The target is a FAS1 domain-containing protein from Candidatus Lokiarchaeota.

Target sequence: MDKIIEILKQDTNLYTFVQMLKLTGVFEELSGKGPITIFVPNNDAFGKIPSEKLTEIMGDTKFMRDVIHYHIVPGEHDSKILSLEKNLTTLLGPDLEIKSDEDLIINKAKVIIADIFTSNGIIHIIDRVIKPPEILAAT

Starting binder: EEEEEEEEEERRRRREEIFKEAKELLKEIKGYESATDPRIRELVKEFERDLTKFYKSGENPDLLEMMLIQLKVLLKLVKKAERERR

A model of the two together, with the target as the first chain:
């Protein structure tokens, strides 16, 4: 079974996020980590971001790393487990809020493909980029 | 009909502009000694290959703009690394 990194690299619909991982050095960090759960925005998710906010996210590698870490949670959280949880603490520190009515929603992002299992964690593909709390973005 | 034709022409021009700018950024990045770092060299190689691939495919218009932004970030990184080497 491949690692998270190997699976992410194979899907060109995840290109933008993978390149963010590489630009920031997190790509190398994820090879040795586990188990983790990562919420990966697809390319269309980045397309929904207004240009100004996109520039803000991408314009600073430190902020880009913070955004990436806000998408990563320690442990294996499959969709069944997520449906029972209200909050999850991220690698960045602040929690993600989980809503599980008809759809599985992480903050404002809908999980569109769940439960991609890997040797070192779980991938869930989401339809929006999850922006860290504004206080952290200012620092 | 005329409005639709103008939108298509503008989209094509924008895509060409992005492609040309991205190629110029890649050329500029390669001119820095800090860009000889193996990790940076591999990223540049990947962006070059993928830029051409995504330009020809035409399937995701926002992807080229995203790549352009990421290349600007990469240029900033190599410039900073170059200054710190001195």
């Amino acid at each position: 079974m491949d690692k998270i990194i190997e699976i992410l690299k194979q899907d060109t619909n995840l290109y933008t996020f993978v390149q963010m991982l590489k630009l920031t050095g997190v790509f190398e960090e994820l090879s040795g980590k586990g188990p983790i759960t990562i919420f990966v925005p697809n390319n269309d998710a980045f397309g929904k971001i207004p240009s100004e906010k996109l520039t803000e996210i991408m314009g600073d590698t430190k902020f880009m790393r913070d955004v990436i870490h806000y998408h990563i949670v320690p442990g294996e959280h499959d969709s069944k487990i997520l449906s029972l949880e209200k909050n999850l603490t991220t690698l960045l520190g602040p929690d993600l809020e989980i809503k599980s009515d008809e759809d599985l929603i992480i903050n404002k992002a809908k999980v569109i493909i769940a439960d991609i299992f890997t040797s070192n964690g779980i991938i869930h593909i989401i339809d929006r980029v999850i922006k860290p709390p504004e206080i952290l973005a200012a620092t | 009909e005329e409005e639709e034709e103008e939108e298509e022409e503008e989209r094509r021009r924008r895509r060409e502009e992005i492609f040309k700018e991205a190629k110029e950024l890649l050329k500029e990045i390669k001119g820095y000694e800090s860009a000889t770092d193996p990790r940076i060299r591999e990223l540049v190689k990947e962006f070059e290959r993928d830029l051409t691939k995504f330009y020809k495919s035409g399937e995701n218009p926002d992807l080229l703009e995203m790549m352009l932004i990421q290349l600007k970030v990469l240029l900033k990184l190599v410039k900073k690394a170059e200054r710190e080497r001195r």

Every structure and binding outcome here is a computer prediction, not a measurement.

With the starting binder as the baseline, what does E46P+M66S do?

Result: The variant is predicted to bind far worse. In the baseline, binder E46 on helix 2 forms a salt bridge with target K22, while M66 on helix 3 rests against target T16, F46 and L54. The variant cannot be placed reliably. Proline removes the charge and may distort the helix, and serine offers little nonpolar surface, so either could be responsible.

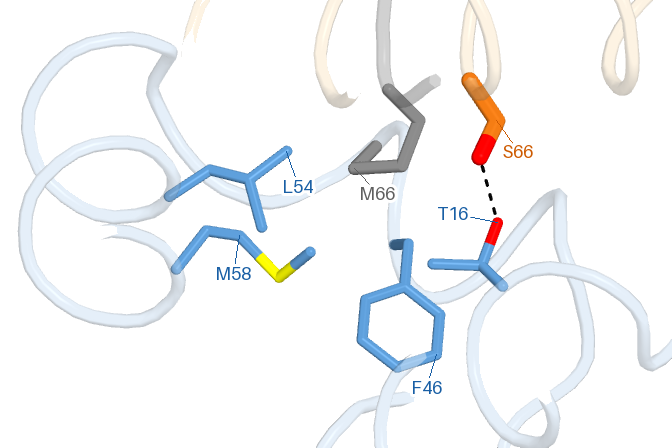
M66S beside target T16, F46, L54 and M58, with the old side chain gray, the new one orange and target residues blue. Dashes in these pictures mark polar contacts in a single prediction; the description keeps to bonds found in a majority of the models.

How does the binder fare with F54Q+L74W?

Result: Predicted binding is greatly reduced. Binder F54, on helix 2, lies against target Y15, whereas glutamine finds no lasting partner. On helix 3, tryptophan keeps the contact L74 makes with target L23, but binder R39 loses its hydrogen bond to the target K22 backbone. Both the lost ring and the added bulk may contribute.

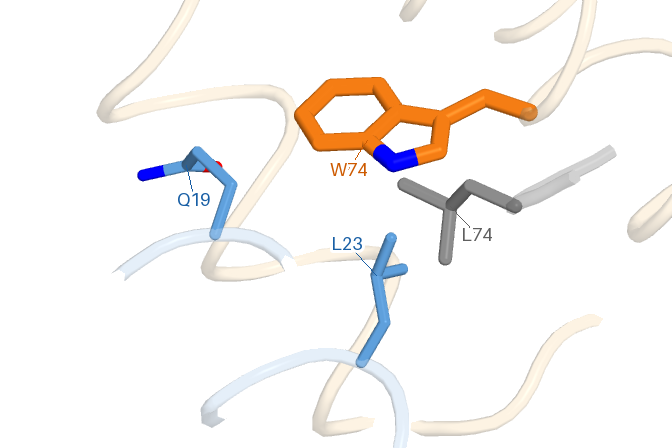
L74W with target Q19 and L23.

What about F54K+K76M?

Result: This pair is predicted to destabilize the complex severely. It removes the ring beside target Y15 and the helix 3 lysine that hydrogen-bonds to the backbone of target G59. No dependable arrangement emerges to show what the replacements do.

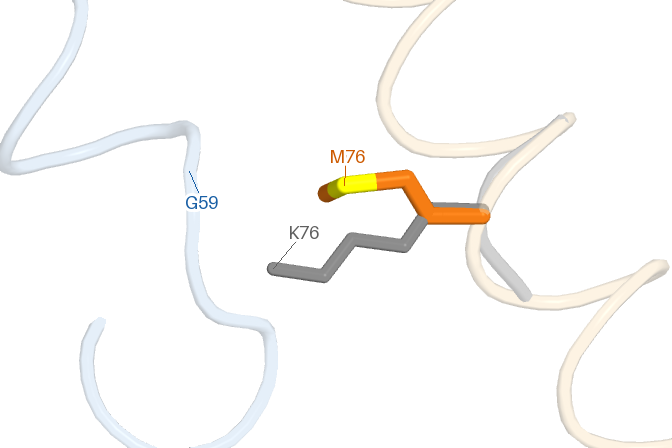
K76M near target G59, with the variant laid onto the earlier design's pose.

What happens with E46I alone?

Result: The binder is predicted to bind much worse. Isoleucine still touches target K22 but cannot form the salt bridge. Since this is the only substitution, the likely lesson is that the lysine needs an opposite charge, and nonpolar contact does not make up for it.

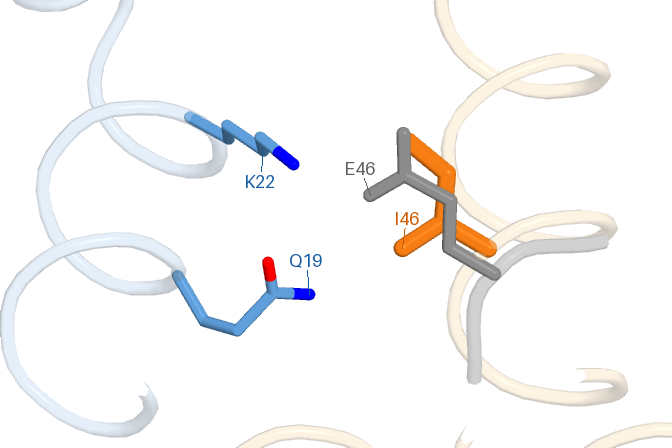
E46I with target Q19 and K22.

Earlier along helix 2, what does R39M+L43R do?

Result: Predicted binding is sharply reduced. Baseline R39 hydrogen-bonds to the target K22 backbone, and L43 nestles against target K22 and L23. The variant's placement is uncertain, but methionine's side chain cannot donate that bond, and arginine at 43 might repel the target lysine.

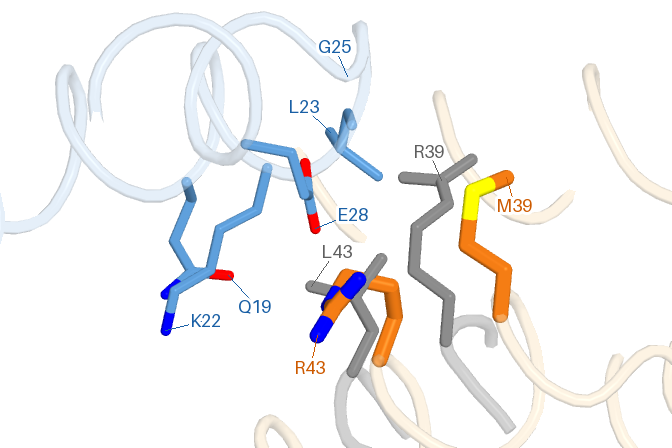
R39M+L43R with target Q19, K22, L23, G25 and E28.

And R39Y+L43D, at the same positions?

Result: This variant is also predicted to bind far worse, with no trustworthy placement. Aspartate might seem a partner for target K22, yet it gives up leucine's hydrophobic surface beside target L23. Position 43 may dislike either charge, although both rounds also replace binder R39.

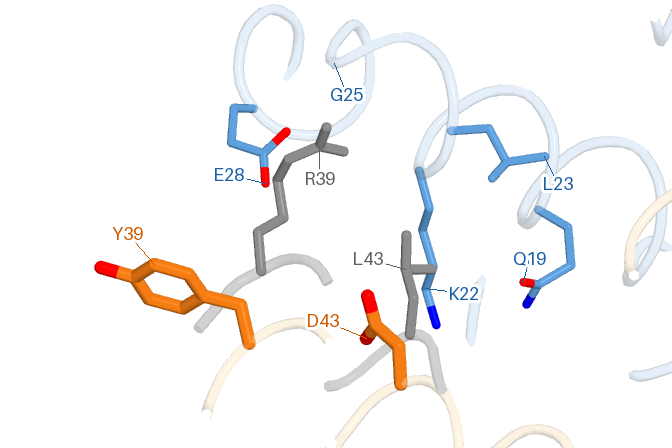
R39Y+L43D with target Q19, K22, L23, G25 and E28.

What does F54L do by itself?

Result: Predicted binding is reduced. Leucine is hydrophobic too, but it does not sustain phenylalanine's contact with target Y15. The reach and flat face of the ring probably matter here.

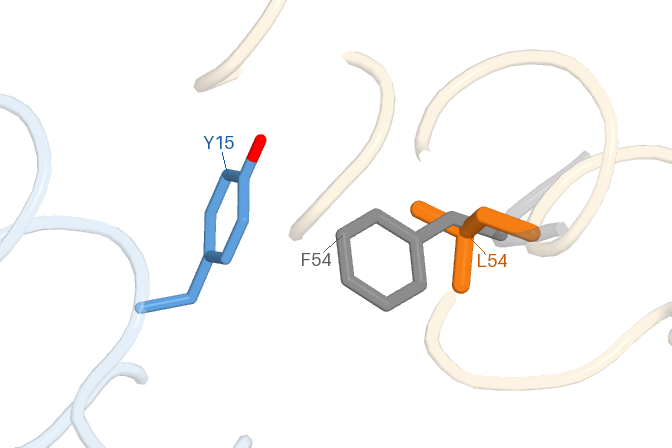
F54L beside target Y15.

How does M66Q, on helix 3, compare with the baseline?

Result: It is predicted to bind better and becomes the baseline. Glutamine keeps methionine's contacts with target T16 and F46, gives up target L54, and adds hydrogen bonds to target T16 and the target N43 backbone. Binder V73 also shifts from target M58 to M64. This partly polar site seems to suit an amide with about methionine's length.

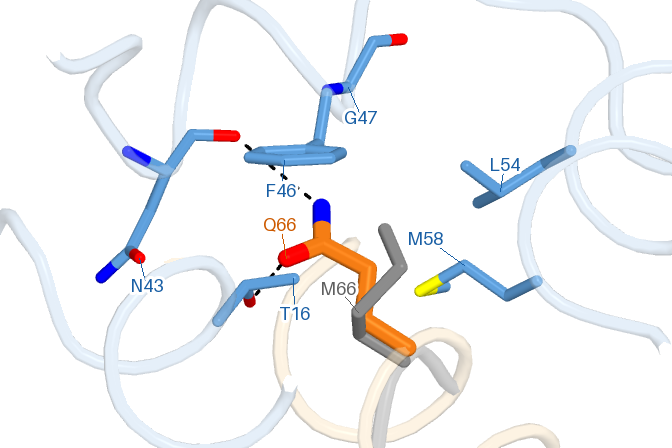
M66Q among target T16, N43, F46, G47, L54 and M58.

From there, what follows from Q66E+I69V?

Result: The pair is predicted to destabilize the complex greatly, and the new contacts cannot be read with confidence. Glutamate has glutamine's shape but is charged and lacks its donor group, which may undo the bonding to target T16 and N43. Valine also shortens binder I69, which lies along target L54, T55 and M58.

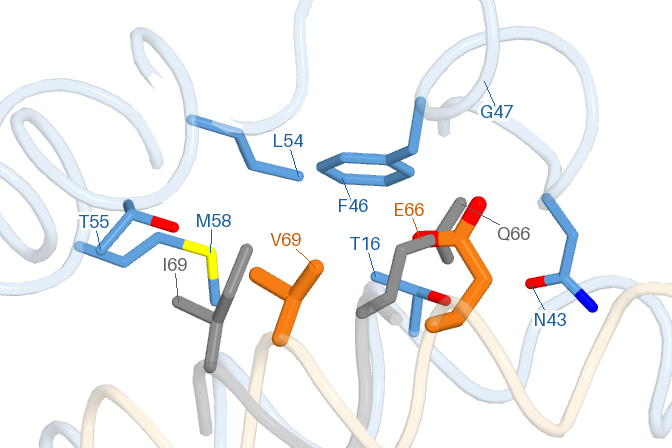
Q66E+I69V with target T16, N43, F46, L54, T55 and M58.

Back on helix 2, what does L43I+F54W do?

Result: Predicted binding is much reduced. Where leucine sits against target K22 and L23, isoleucine only grazes Q19 and K22. Binder F54 meets target T12 and Y15 in this baseline, and tryptophan keeps only T12. Both substitutions remain hydrophobic, so shape is the likely problem at one site or both.

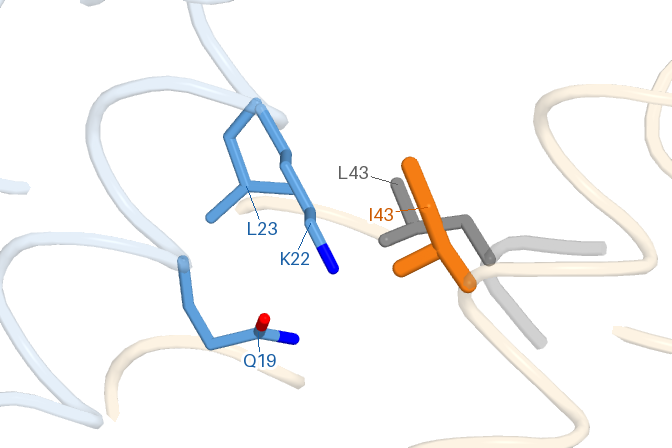
L43I with target Q19, K22 and L23.

What is the effect of Q70Y, on helix 3?

Result: The variant is predicted to bind worse. Tyrosine retains contact with target L23 and M58 and adds Q19, but loses glutamine's hydrogen bond to the target T16 backbone. Nearby contacts rearrange, with binder L74 leaving target L23. The added surface apparently does not repay those losses.

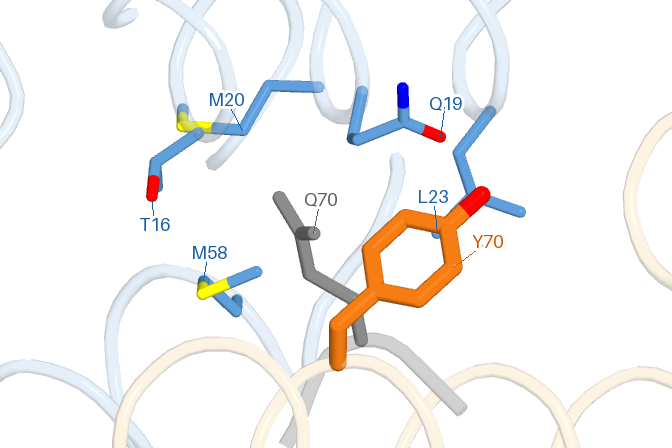
Q70Y among target T16, Q19, M20, L23 and M58.

What about tyrosine on helix 2, as L43Y?

Result: It is predicted to destabilize the complex. Tyrosine keeps leucine's contacts with target K22 and L23 and hydrogen-bonds to Q19. However, binder F47 loses touch with target Q19, and binder R39 and Q70 lose their bonds to the target backbone. The larger ring may gain its bond at their expense.

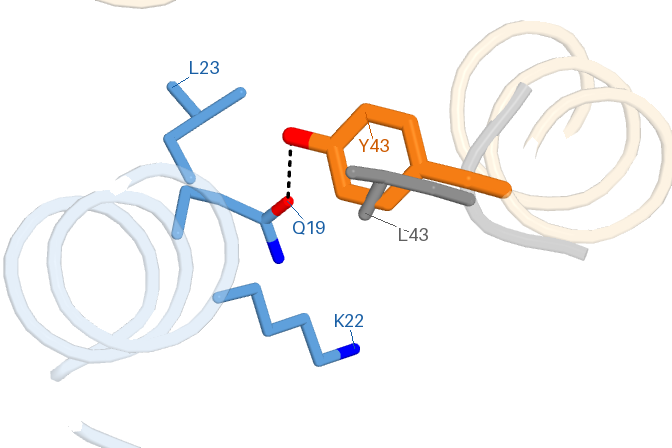
L43Y with target Q19, K22 and L23.

How does S34P+Q70I fare?

Result: Predicted binding is reduced. Binder position 34, in a loop, has no persistent target contact before or after. Isoleucine at 70 touches target Q19 and M58 but gives up the L23 contact and the T16 backbone bond. Losing that bond is a plausible cause, as with tyrosine, though proline could act indirectly.

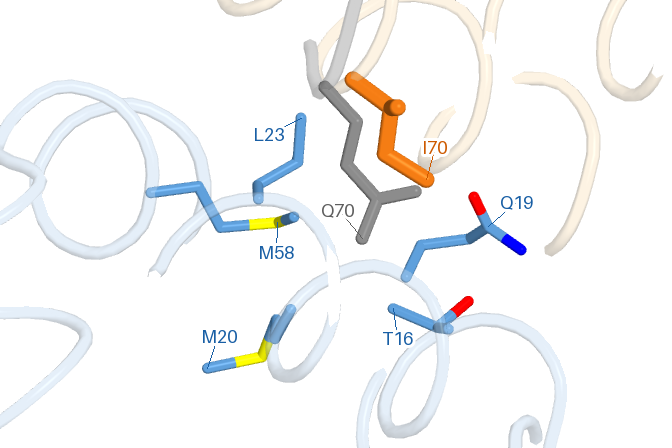
Q70I among target T16, Q19, M20, L23 and M58.

What comes of E1S+I40L?

Result: Predicted binding is improved, and both substitutions enter the baseline. Neither position, at the binder's N terminus or in helix 2, holds a contact with the target before or after. Binder L77 gains contact with target L23, but the contacts do not clearly explain the improvement.

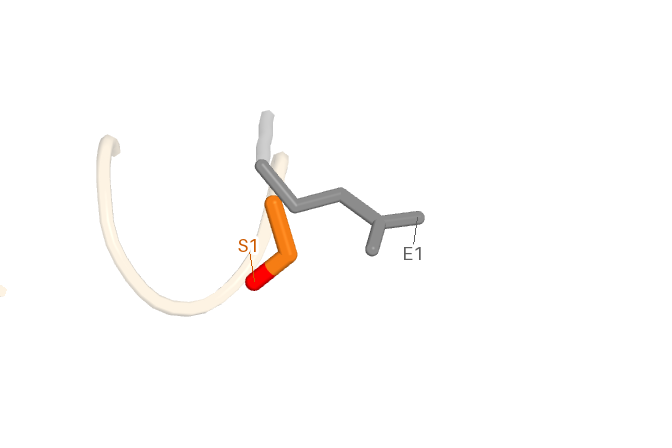
E1S, with no target residue close enough to be drawn.

What does D62L+L64M+V73G+L77I, all on helix 3, do?

Result: The set is predicted to stabilize the complex and becomes the baseline. Binder position 62 moves from target G47 to N43 and D44, while binder position 64 still has no regular partner. Binder V73 meets target G59 and M64, whereas glycine merely brushes M58 and G59. Position 77 trades target L23 and T61 for G59.

Elsewhere, binder I69 gains target S51, and Q66 keeps its hydrogen bonds but loses its close fit against target T16 and F46. Removing a negative charge near target D44 may help, as may less bulk opposite G59, but no substitution can be credited alone.

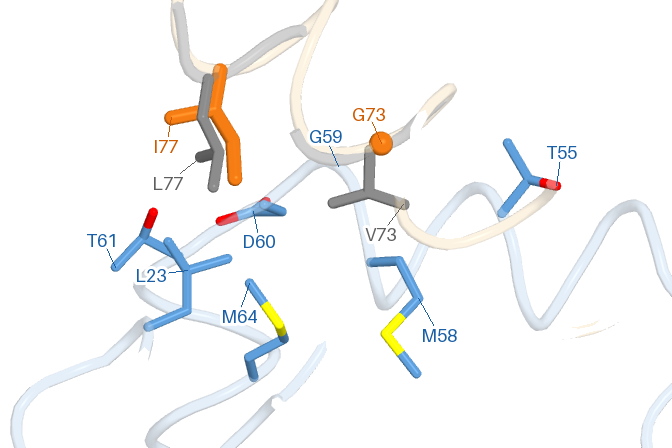
V73G+L77I near target L23, M58, G59, T61 and M64, with the old binder laid onto the new pose.

On this baseline, what happens with Q66N+Q70D?

Result: The variant is predicted to bind far worse. Asparagine touches target N43 but lacks glutamine's hydrogen bonds to T16 and the N43 backbone. Position 70 switches from target M58 to T16, and binder I69 and L74 lose contacts too. The shorter amide may not reach its partners, and aspartate's charge may be costly to bury.

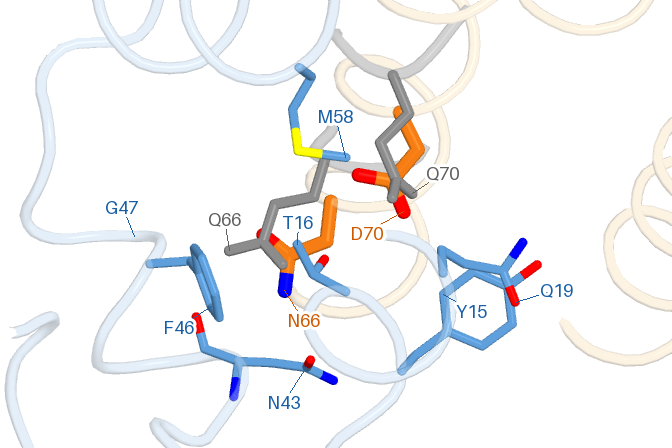
Q66N+Q70D with target Y15, T16, Q19, N43 and M58.

And with Q66S+I69V?

Result: Predicted binding is reduced. Serine preserves the hydrogen bond to target T16 but not the one to the N43 backbone. Valine stays against target L54 and T55 but loses S51. Binder Q70 gains a bond to target T16, which seems insufficient to offset the shorter reach of these side chains.

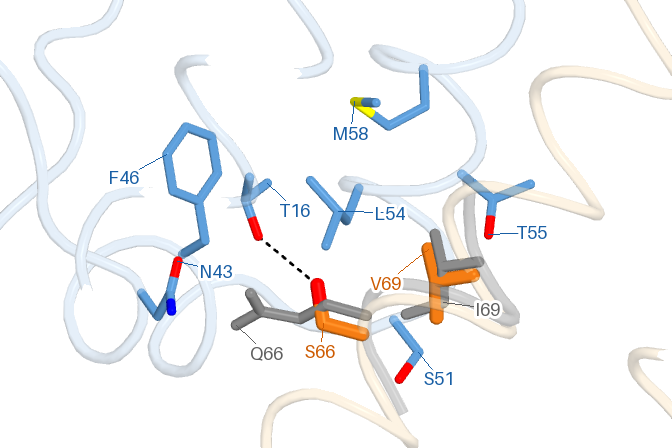
Q66S+I69V with target T16, N43, S51, L54 and T55.

What does L74T+K76I do?

Result: Predicted binding is essentially unchanged, and the baseline stays. Binder L74 leans on target L23, whereas threonine only skims L23 and M58. Isoleucine at 76 keeps lysine's contact with target G59. These positions appear tolerant, though new contacts, such as binder F47 with target Y15, could be compensating.

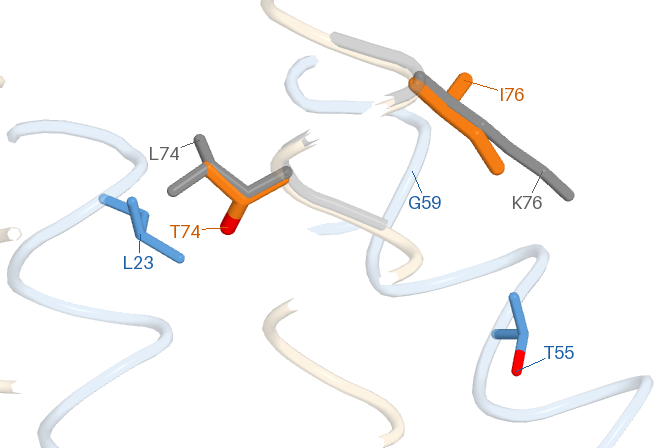
L74T+K76I with target L23, T55 and G59.

How does L43I+F47I compare?

Result: It is predicted to bind about as well as the baseline and is not carried forward. Isoleucine at 43 keeps target K22 and L23 this time. At 47, phenylalanine's contact with target Q19 fades to a light touch on Y15 and Q19, while binder Q70 picks up Q19. This hints that F54W drives the loss in the L43I+F54W round, although the baselines differ.

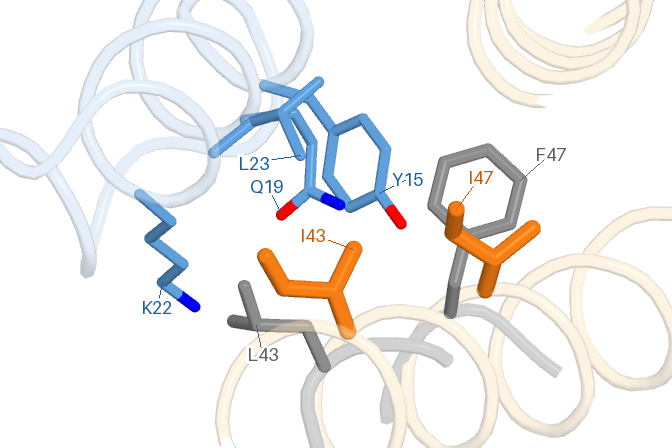
L43I+F47I with target Y15, Q19, K22 and L23.

The best design overall carries E1S+I40L+D62L+L64M+M66Q+V73G+L77I. It is predicted to bind far better than the starting binder, with a confidently modelled interface.

Final binder: SEEEEEEEEERRRRREEIFKEAKELLKEIKGYESATDPRLRELVKEFERDLTKFYKSGENPLLMEQMLIQLKGLLKIVKKAERERR

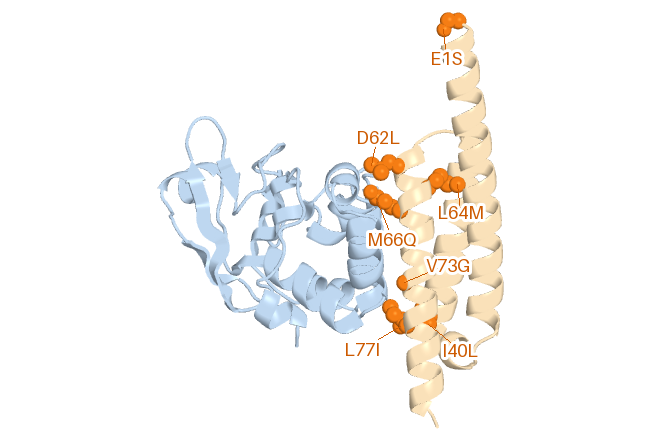
The final complex, with the target pale blue, the binder pale orange and side chains that differ from the start as orange spheres.

So what does this target want from a binder? On helix 2, the predictions favor glutamate at 46 to pair with target K22, and a medium-sized aliphatic residue at 43 against K22 and L23, whose backbone bonds to binder R39. They favor phenylalanine at 54 beside target T12 and Y15. Binder D50, L63 and M67 also surround that tyrosine, though no round tests them.

On helix 3, the clearest preference is glutamine at 66, which reaches both target T16 and the N43 backbone. The best design keeps isoleucine at 69 along target S51, L54 and T55, and glutamine at 70 against target M58. Binder L62, M64, G73 and I77 are favored as a group, while positions 47, 74 and 76 seem to allow some variation.

The predictions argue against removing the charge at binder position 46, putting leucine at 54, or putting tyrosine at 43 or 70. With less certainty, because the substitutions come in pairs, they also disfavor other replacements at 54, charge at 43, shorter or acidic residues at 66, and isoleucine or aspartate at 70.